Target, a bacterial spermidine synthase (the sequence may be one domain of it): MEAKIYNQRWWLSSCDSESLKRVISADLNRAGFTVLNFVEHYFQPQGYTALWLLAESHAAVHTFPEEGKSYVELSSCAASLLDNFDRYLQGSAAKQQWQVTTS
Starting design, an 86-residue minibinder: SEKEERELEILNAFKSEAKAYFTIVFIQKGIGISPRTILKAYEKLDSAKNIEEFYKVFRKIARKLGVSDKEAEEILEFFKRIILSQ

Co-folded model of the target and the binder:
């Protein structure tokens, strides 16, 4: 019964790609995820997308500078790792003074 | 029911794989002028209520991105192998 996928989404009140990349990468590692690969793209005139390929899942961030915010989505078959990431992201966001909205 | 719950779990696994795949395709091709295009694809995938709707949505997105029908079917077969062979 290993087909269950957990998915969670966050809106962050930051569109700064460098800090988002650094914070999300660190929180994925602290949560216990193994990052297998990372790909990113900077849109013109603005906007950033990145994806972390994880052992059995993925995380992505998408920025919207015109709205001053970003969207994060994480899928995982390991509910405990996702819960860890959520907790770490909430703490990291507080340190960055980012507002976090989950949906 | 247990059957319906299992089918939804399988559907969500397919959606997760597709979101990762299409995000990589968007990145590699540089399609669109903003991440909004990628989120629209996520919304279409999330709207699928069963596996048959998922297949139709996946193929439609793939065509819009210039992924050949042959490649799209190969990717779907790969998803089936990693999700259904468990």
């Amino acid at each position: 019964m290993e087909a269950k996928i957990y998915n969670q989404r966050w809106w962050l009140s930051s569109c700064d790609s460098e800090s988002l990349k650094r914070v999300i990468s660190a929180d994925l590692n602290r949560a216990g995820f193994t990052v297998l690969n990372f790909v990113e793209h900077y849109f013109q005139p603005q906007g950033y997308t990145a994806l972390w390929l994880l052992a059995e899942s993925h995380a992505a961030v998408h920025t919207f500078p015109e709205e001053g915010k970003s969207y994060v989505e994480l899928s995982s078959c390991a509910a405990s790792l996702l819960d860890n990431f959520d907790r770490y992201l909430q703490g990291s966001a507080a340190k960055q003074q980012w507002q976090v909205t989950t949906s | 029911s247990e059957k319906e719950e299992r089918e939804l779990e399988i559907l969500n696994a397919f959606k997760s794989e597709a979101k990762a795949y299409f995000t990589i395709v968007f990145i590699q091709k540089g399609i669109g002028i903003s991440p909004r295009t990628i989120l629209k694809a996520y919304e279409k995938l999330d709207s699928a209520k069963n596996i048959e709707e998922f297949y139709k949505v996946f193929r439609k997105i793939a065509r819009k991105l210039g992924v050949s029908d042959k490649e799209a079917e190969e990717i779907l077969e790969f998803f089936k192998r990693i999700i259904l062979s468990q």

Spermidine synthase makes the polyamine spermidine from putrescine. The site on it was built mostly from strands, with a few loop residues at the edges. Its middle was largely nonpolar and aromatic: Trp11, Val39, Leu51, Phe64 and Tyr71, with Phe43 in a nearby loop and His41, His58 and His62 among them. Charged and polar residues lay around this surface, notably Lys4, Arg9, Glu66, Glu73 and Ser75.

The binder met this site with two helices. On helix 1, Glu9 paired with the target's Lys4, Ser16 hydrogen-bonded to Ser75, and Lys19 formed a salt bridge with Glu73 while lying close to the like-charged Arg9. Ala20 sat against His58, Thr23 against Leu51, and Ile27 against Val39, Glu40, His41 and Thr49. On helix 2, Pro35 lay against Phe43, Gly47 and Phe64; Ile38 met His62; Leu39 reached Trp11, His62, Phe64 and Tyr71; Tyr42 contacted His62 and Tyr71 and hydrogen-bonded to His62; and Asp46 paired with Arg9.

Everything reported here was computed, not measured: a model predicted the structures, and its score for the interface decided each outcome. Each trial was compared with the parent, the best design up to that point.

Trial 1 carried the mutation Ser34Val, in the loop before helix 2. It came out behind in the prediction, by a plain margin, and the starting design remained the parent. Ser34 had only grazed the target's Phe43, and Val34 kept no steady contact at all. Ile27, on helix 1, also lost its contact with Glu40. The larger nonpolar side chain apparently found no partner here.

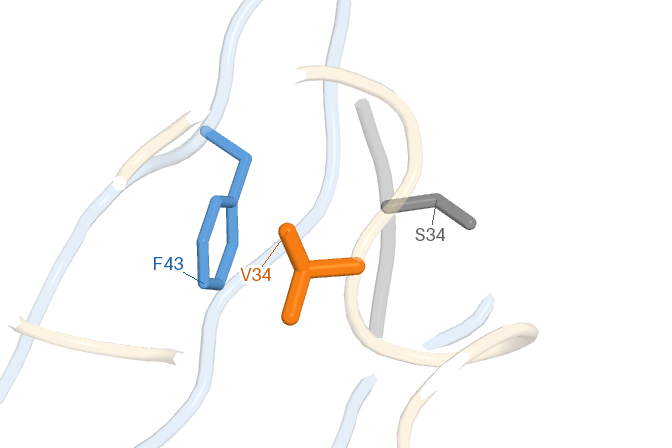
Close-up of Ser34Val near the target's Phe43, with the old side chain in gray, the new one in orange and the target residue in blue. Each close-up shows one of several predicted models, with close polar atoms joined by dashes; only those that persist from model to model count as bonds in the text.

Trial 2 joined Ser16Asp/Ile38Leu, one mutation on each helix. The pair was a far poorer predicted binder, so the parent stood. Ser16 had hydrogen-bonded to Ser75, and Ile38 had rested on His62. The model could not place the new complex with confidence, so there are no reliable new contacts to compare, and the loss cannot be assigned to either mutation.

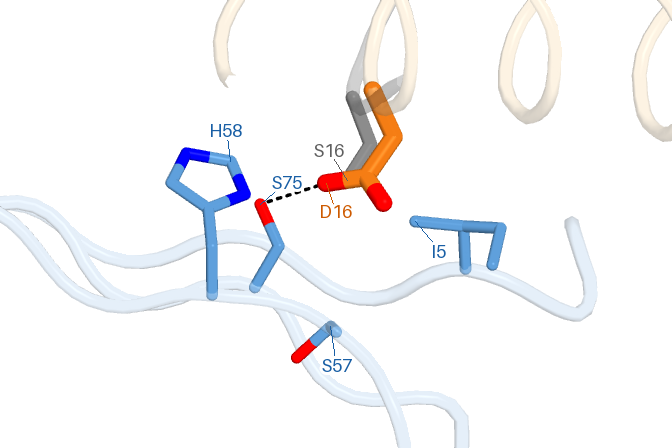
Close-up of Ser16Asp beside the target's Ile5, Ser57, His58 and Ser75.

Trial 3 joined Lys19Phe/Arg36Phe. Together they were predicted to weaken binding greatly, and the parent was kept. Lys19 had paired with Glu73 on the target, and Arg36 had paired with Glu67 while covering Phe64. Phenylalanine cannot form a salt bridge, so the loss of two positive charges beside acidic residues probably contributed. The new complex had no trustworthy placement, which leaves the share of each mutation open.

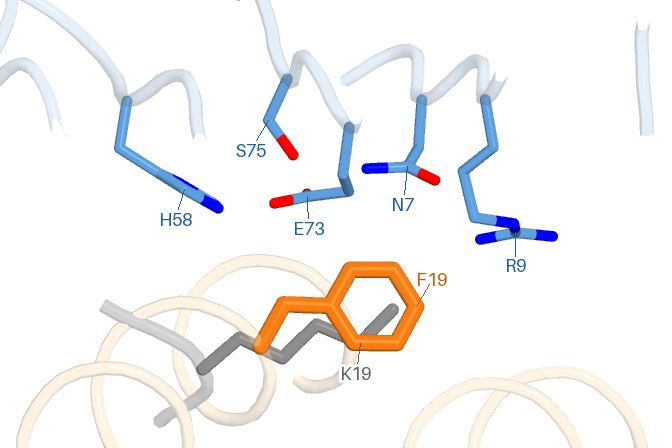
Close-up of Lys19Phe beside the target's Asn7, Arg9, His58, Glu73 and Ser75.

Trial 4 joined Gln28Glu/Ile33His, the first near the end of helix 1 and the second in the loop between the helices. The double mutant came out ahead in the prediction, by a plain margin, and became the new parent. Residue 28 had no steady target contact before or after. Ile33 had only brushed Phe43, whereas His33 lightly touched Phe43, Gln44, Pro45 and Gln46. A polar, aromatic side chain may suit this mixed loop better, but the two mutations were not separated.

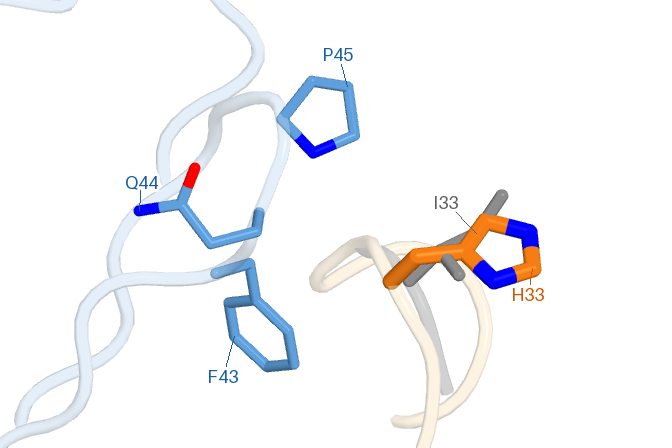
Close-up of Ile33His beside the target's Phe43, Gln44 and Pro45.

Trial 5 tested Pro35Ile alone, at the start of helix 2. It was expected to reduce affinity by a large amount, and the parent was unchanged. Pro35 had lain against Phe43, Gly47, His62 and Phe64. Ile35 kept all four and added Tyr48, while Leu39 lost its contact with His62 and the distant Gln86 gained one with Met1. The contacts at position 35 do not explain so large a drop; they show only that more contact there was not enough.

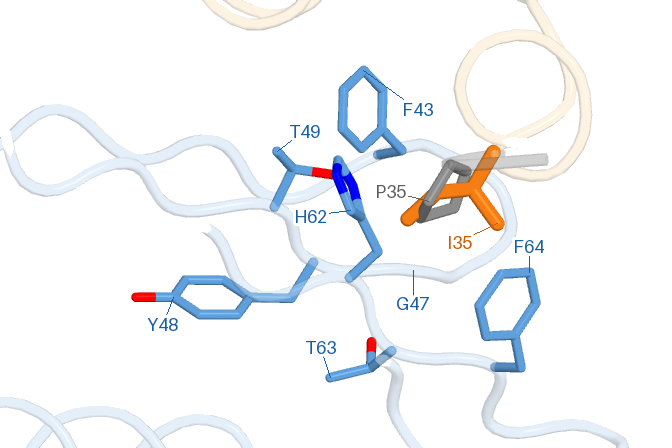
Close-up of Pro35Ile beside the target's Phe43, Gly47, Tyr48, Thr49, His62, Thr63 and Phe64.

Trial 6 joined Lys19Gln/His33Leu. This was a far poorer predicted binder than the parent, which was retained. Gln19 replaced the salt bridge to Glu73 with hydrogen bonds to Arg9 and Glu73. Leu33 kept only a light touch on Phe43, giving up those on Gln44, Pro45 and Gln46. Losing the positive charge opposite Glu73 is a likely contributor, though the change at 33 came with it.

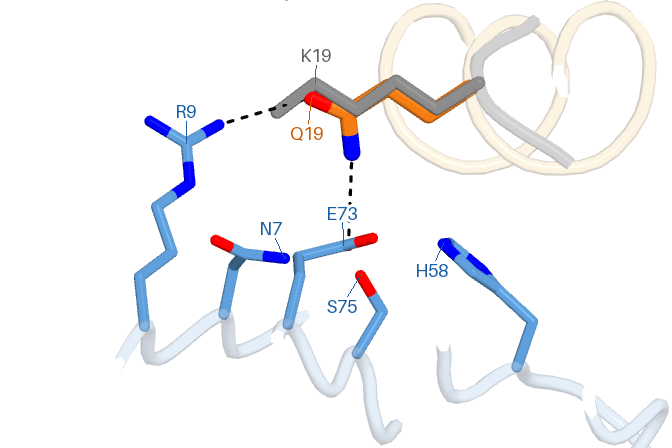
Close-up of Lys19Gln beside the target's Asn7, Arg9, His58, Glu73 and Ser75.

Trial 7 joined Lys19Arg/Leu39Val. Binding was predicted to weaken greatly, and the parent stayed in place. Arg19 preserved both the salt bridge with Glu73 and the closeness to Arg9, but no longer lay along Glu73. Val39 still met His62 and Phe64 but lost Trp11 and Tyr71. The shorter valine probably left part of the aromatic surface uncovered, although the pairing prevents a firm assignment.

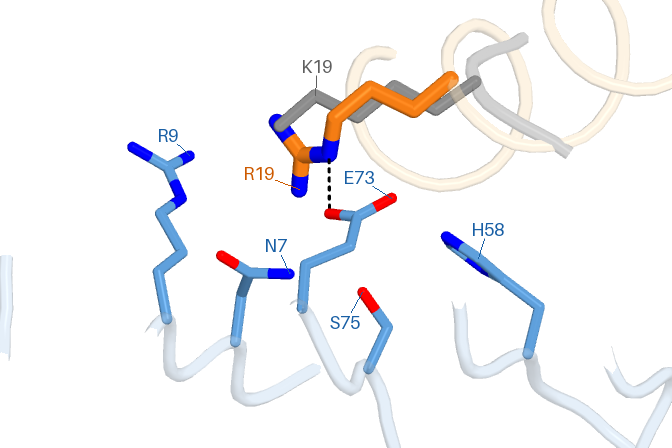
Close-up of Lys19Arg beside the target's Asn7, Arg9, His58, Glu73 and Ser75.

Trial 8 joined Ile38Tyr/His33Leu. The combination fell far behind in the prediction, and the parent was not replaced. Tyr38 still rested on His62, as Ile38 had, but the neighboring Leu39 lost its own contact with that histidine. Leu33 again touched only Phe43. The bulkier tyrosine may have disturbed the packing around it; the two mutations cannot be told apart.

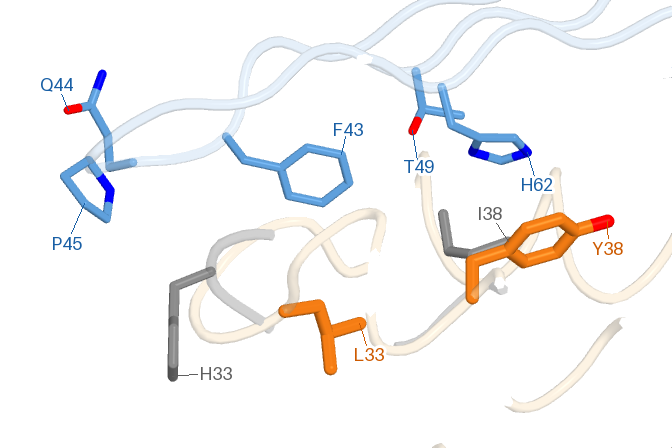
Close-up of Ile38Tyr and His33Leu beside the target's Phe43, Gln44, Pro45, Thr49 and His62.

Trial 9 joined Ala20Gly/Ser34Glu. It was a much poorer predicted binder, and the parent carried on. Ala20 had sat against His58; Gly20, with no side chain beyond hydrogen, only grazed His58 and Leu51. Glu34 lightly touched Phe43 but lost Gln46. The whole predicted pose also shifted, and Pro35 came away from His62, so the effect cannot be pinned to one position.

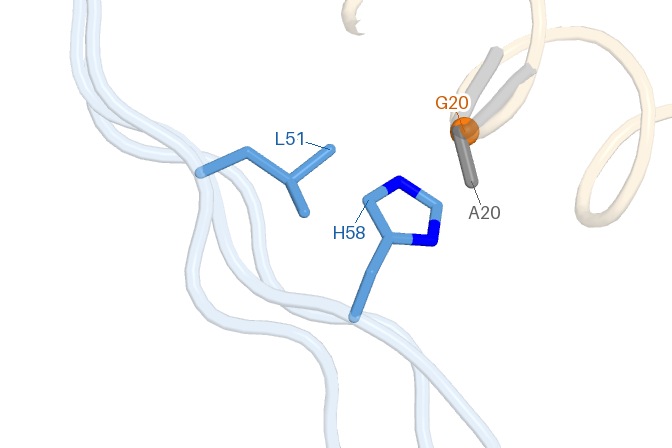
Close-up of Ala20Gly beside the target's Leu51 and His58.

Trial 10 joined Glu9Asn/Ile27Trp, both on helix 1. Affinity was expected to fall by a large amount, and the parent held. Asn9 has no charge to offer Lys4 and touched it only lightly. Trp27 kept all of Ile27's contacts and added Ala50 and Leu51. Elsewhere, Arg6 gained Glu2 and Ile38 gained Phe43, but Leu39 lost His62. Greater coverage by tryptophan did not rescue the pair.

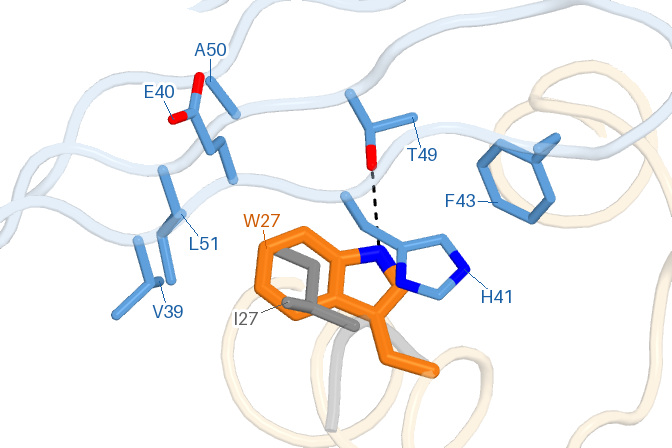
Close-up of Ile27Trp beside the target's Val39, Glu40, His41, Phe43, Thr49, Ala50 and Leu51.

Trial 11 joined Leu39Arg/Asp46Glu on helix 2. It came out far behind in the prediction, leaving the parent as it was. Leu39 had lain among Trp11, His62, Phe64 and Tyr71, and Asp46 had paired with Arg9. Placing a charged arginine in that largely aromatic setting was probably costly. No confident placement emerged, so the new contacts, and the part played by Glu46, remain unknown.

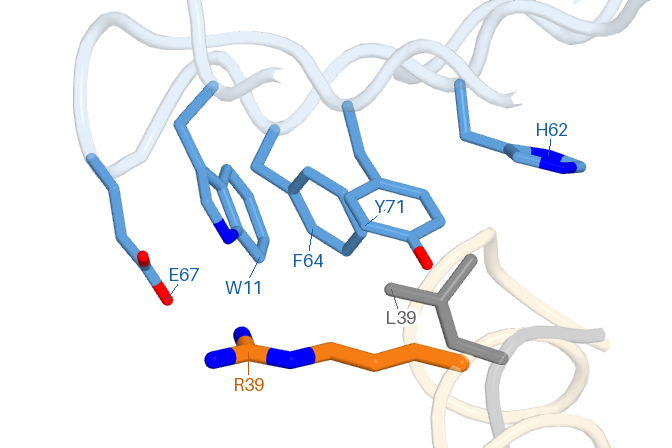
Close-up of Leu39Arg beside the target's Trp11, His62, Phe64, Glu67 and Tyr71.

Trial 12 joined Ala20Gly/Pro35Ala. The pair was predicted to weaken binding greatly, and the parent was kept. Gly20 again only skimmed Leu51 and His58. Ala35 held on to His62 and Phe64 but lost Phe43 and Gly47, as might be expected of a smaller side chain. Phe26 gained Thr49, while Ile27 lost Glu40. Both mutations trimmed nonpolar surface, and their effects were not separated.

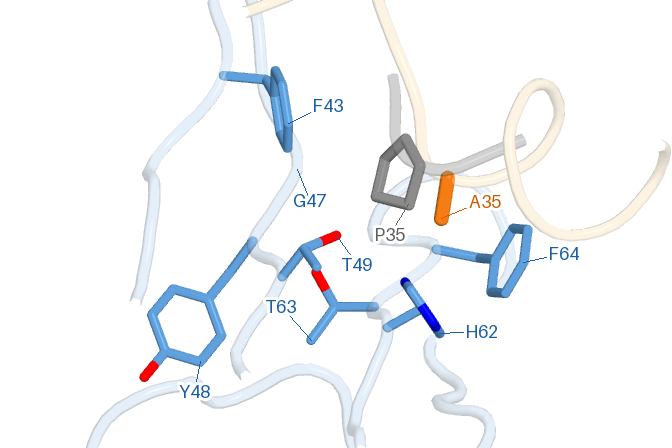
Close-up of Pro35Ala beside the target's Phe43, Gly47, Tyr48, Thr49, His62, Thr63 and Phe64.

Trial 13 joined Glu7Arg/Asn12Gln on helix 1. In the prediction it was level with the parent, which was therefore retained. Residue 7 had no steady target contact in either form. Asn12 had just reached Ile5, and the longer Gln12 lay more fully against it. That extra contact brought no clear predicted gain.

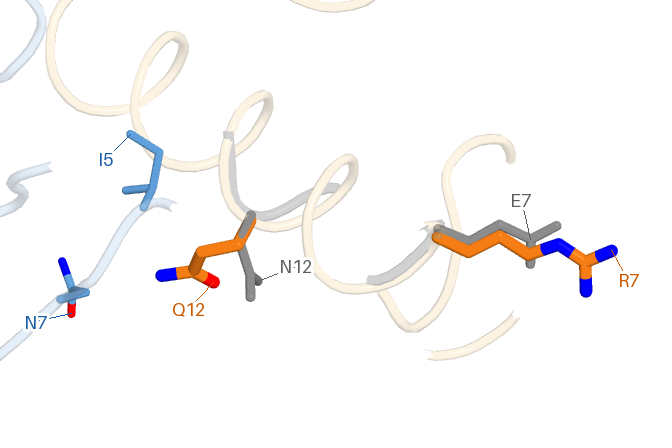
Close-up of Asn12Gln and Glu7Arg beside the target's Ile5 and Asn7.

Trial 14 joined Glu9Asp/Ser16Gln, also on helix 1. Predicted binding was about the same, and the parent did not change. Asp9 kept the negative charge and paired with Lys4. Gln16 reached Ile5, Asn7 and Ser75, with hydrogen bonds to the last two, and Asn12 gained a hydrogen bond to the backbone of Ile5. These added polar contacts, at the edge of the site, made no visible difference to the outcome.

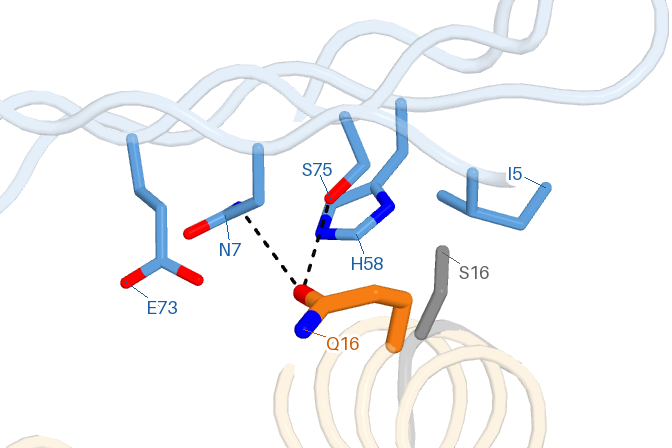
Close-up of Ser16Gln beside the target's Ile5, Asn7, His58, Glu73 and Ser75.

Trial 15 tested Gly30Pro alone, in the loop between the helices. It was predicted to strengthen binding, by a plain margin, and became the new parent. Gly30 had only grazed His41, whereas Pro30 lay against both His41 and Phe43. Ile38 also gained Phe43, while Pro35 lost His62. The added nonpolar surface beside these two aromatic residues probably helped.

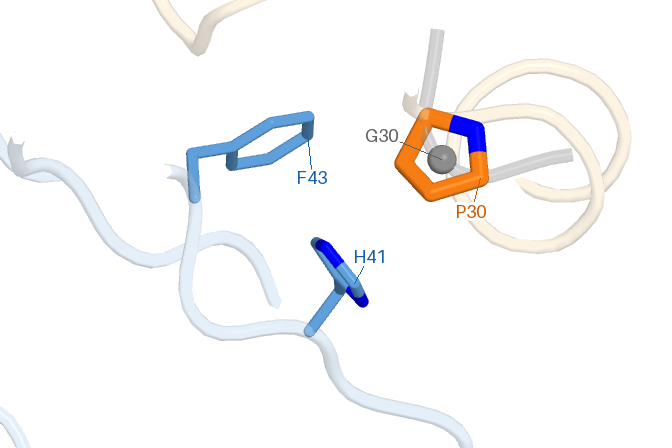
Close-up of Gly30Pro beside the target's His41 and Phe43.

Trial 16 joined Ile38Leu/Asp46Glu on helix 2. This was a far poorer predicted binder, and the parent remained. In the parent, Ile38 met Phe43, Thr49 and His62; Leu38 kept the last two but lost Phe43. Glu46 preserved the salt bridge with Arg9. The lost Phe43 contact may have mattered, but it seems a small change for so large a drop.

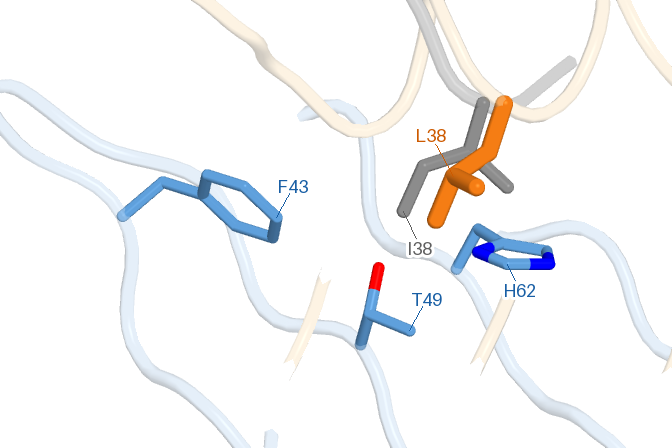
Close-up of Ile38Leu beside the target's Phe43, Thr49 and His62.

Trial 17 joined Leu39Phe/Tyr42Phe on helix 2. Affinity was expected to drop by a large amount, and the parent stood. Leu39 had met Trp11, Phe64 and Tyr71, and Tyr42 had contacted His62 and Tyr71 with a hydrogen bond to His62. Phe42 lacks the hydroxyl, so it could not replace any bond made through that group. The model gave no confident placement, and the two effects stay entangled.

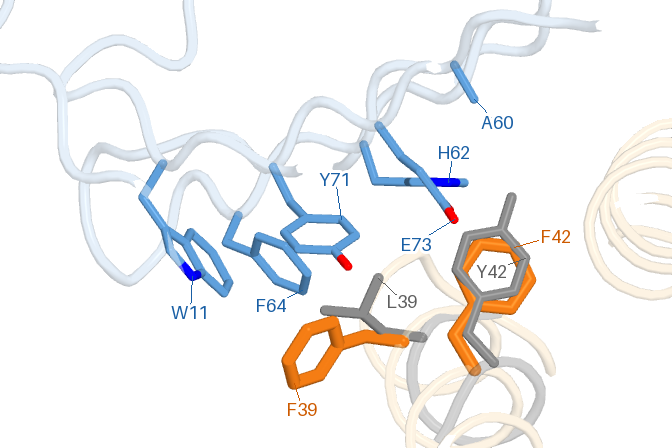
Close-up of Leu39Phe and Tyr42Phe beside the target's Trp11, Ala60, His62, Phe64, Tyr71 and Glu73.

The best design overall was therefore the product of trial 15, which carried Gln28Glu, Ile33His and Gly30Pro and was a better predicted binder than the starting design.

Final design: SEKEERELEILNAFKSEAKAYFTIVFIEKPIGHSPRTILKAYEKLDSAKNIEEFYKVFRKIARKLGVSDKEAEEILEFFKRIILSQ

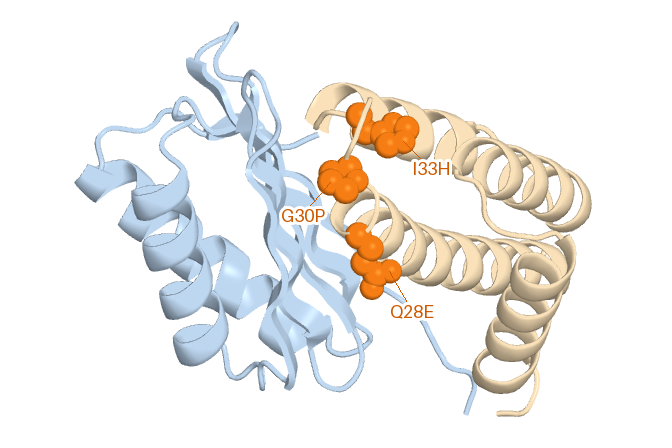
The whole final complex, with the target in pale blue, the binder in pale orange and the side chains that differ from the start as orange spheres.

The predictions favored a binder that covers the target's nonpolar center with well-fitted side chains and matches the charges around it. Leucine at 39, facing Trp11, Phe64 and Tyr71, and isoleucine at 38 were never improved upon: valine, arginine and phenylalanine at 39, and leucine and tyrosine at 38, all appeared in much weaker predicted designs, though always with a second mutation. Proline at 35 has firmer support, because isoleucine alone was costly there. Alanine at 20 and isoleucine at 27 also look worth keeping, with less certainty.

At the rim, the predictions favored lysine at 19, near Glu73. Even arginine, which kept the salt bridge, appeared only in a losing pair. An acidic residue at 9 suits Lys4, and aspartate served about as well as glutamate. Aspartate at 46 pairs with Arg9; glutamate there was tried only in losing pairs. Tyrosine at 42 is best kept for its contacts with His62 and Tyr71, though its replacement was never tested alone.

In the connecting loop, proline at 30 was favored on its own evidence, and histidine at 33 only as part of a pair. Serine at 34 was better left than changed to valine. The main things to avoid were charge in the aromatic center, loss of charge opposite Lys4 or Glu73, and the assumption that a larger side chain or an extra contact must improve predicted binding.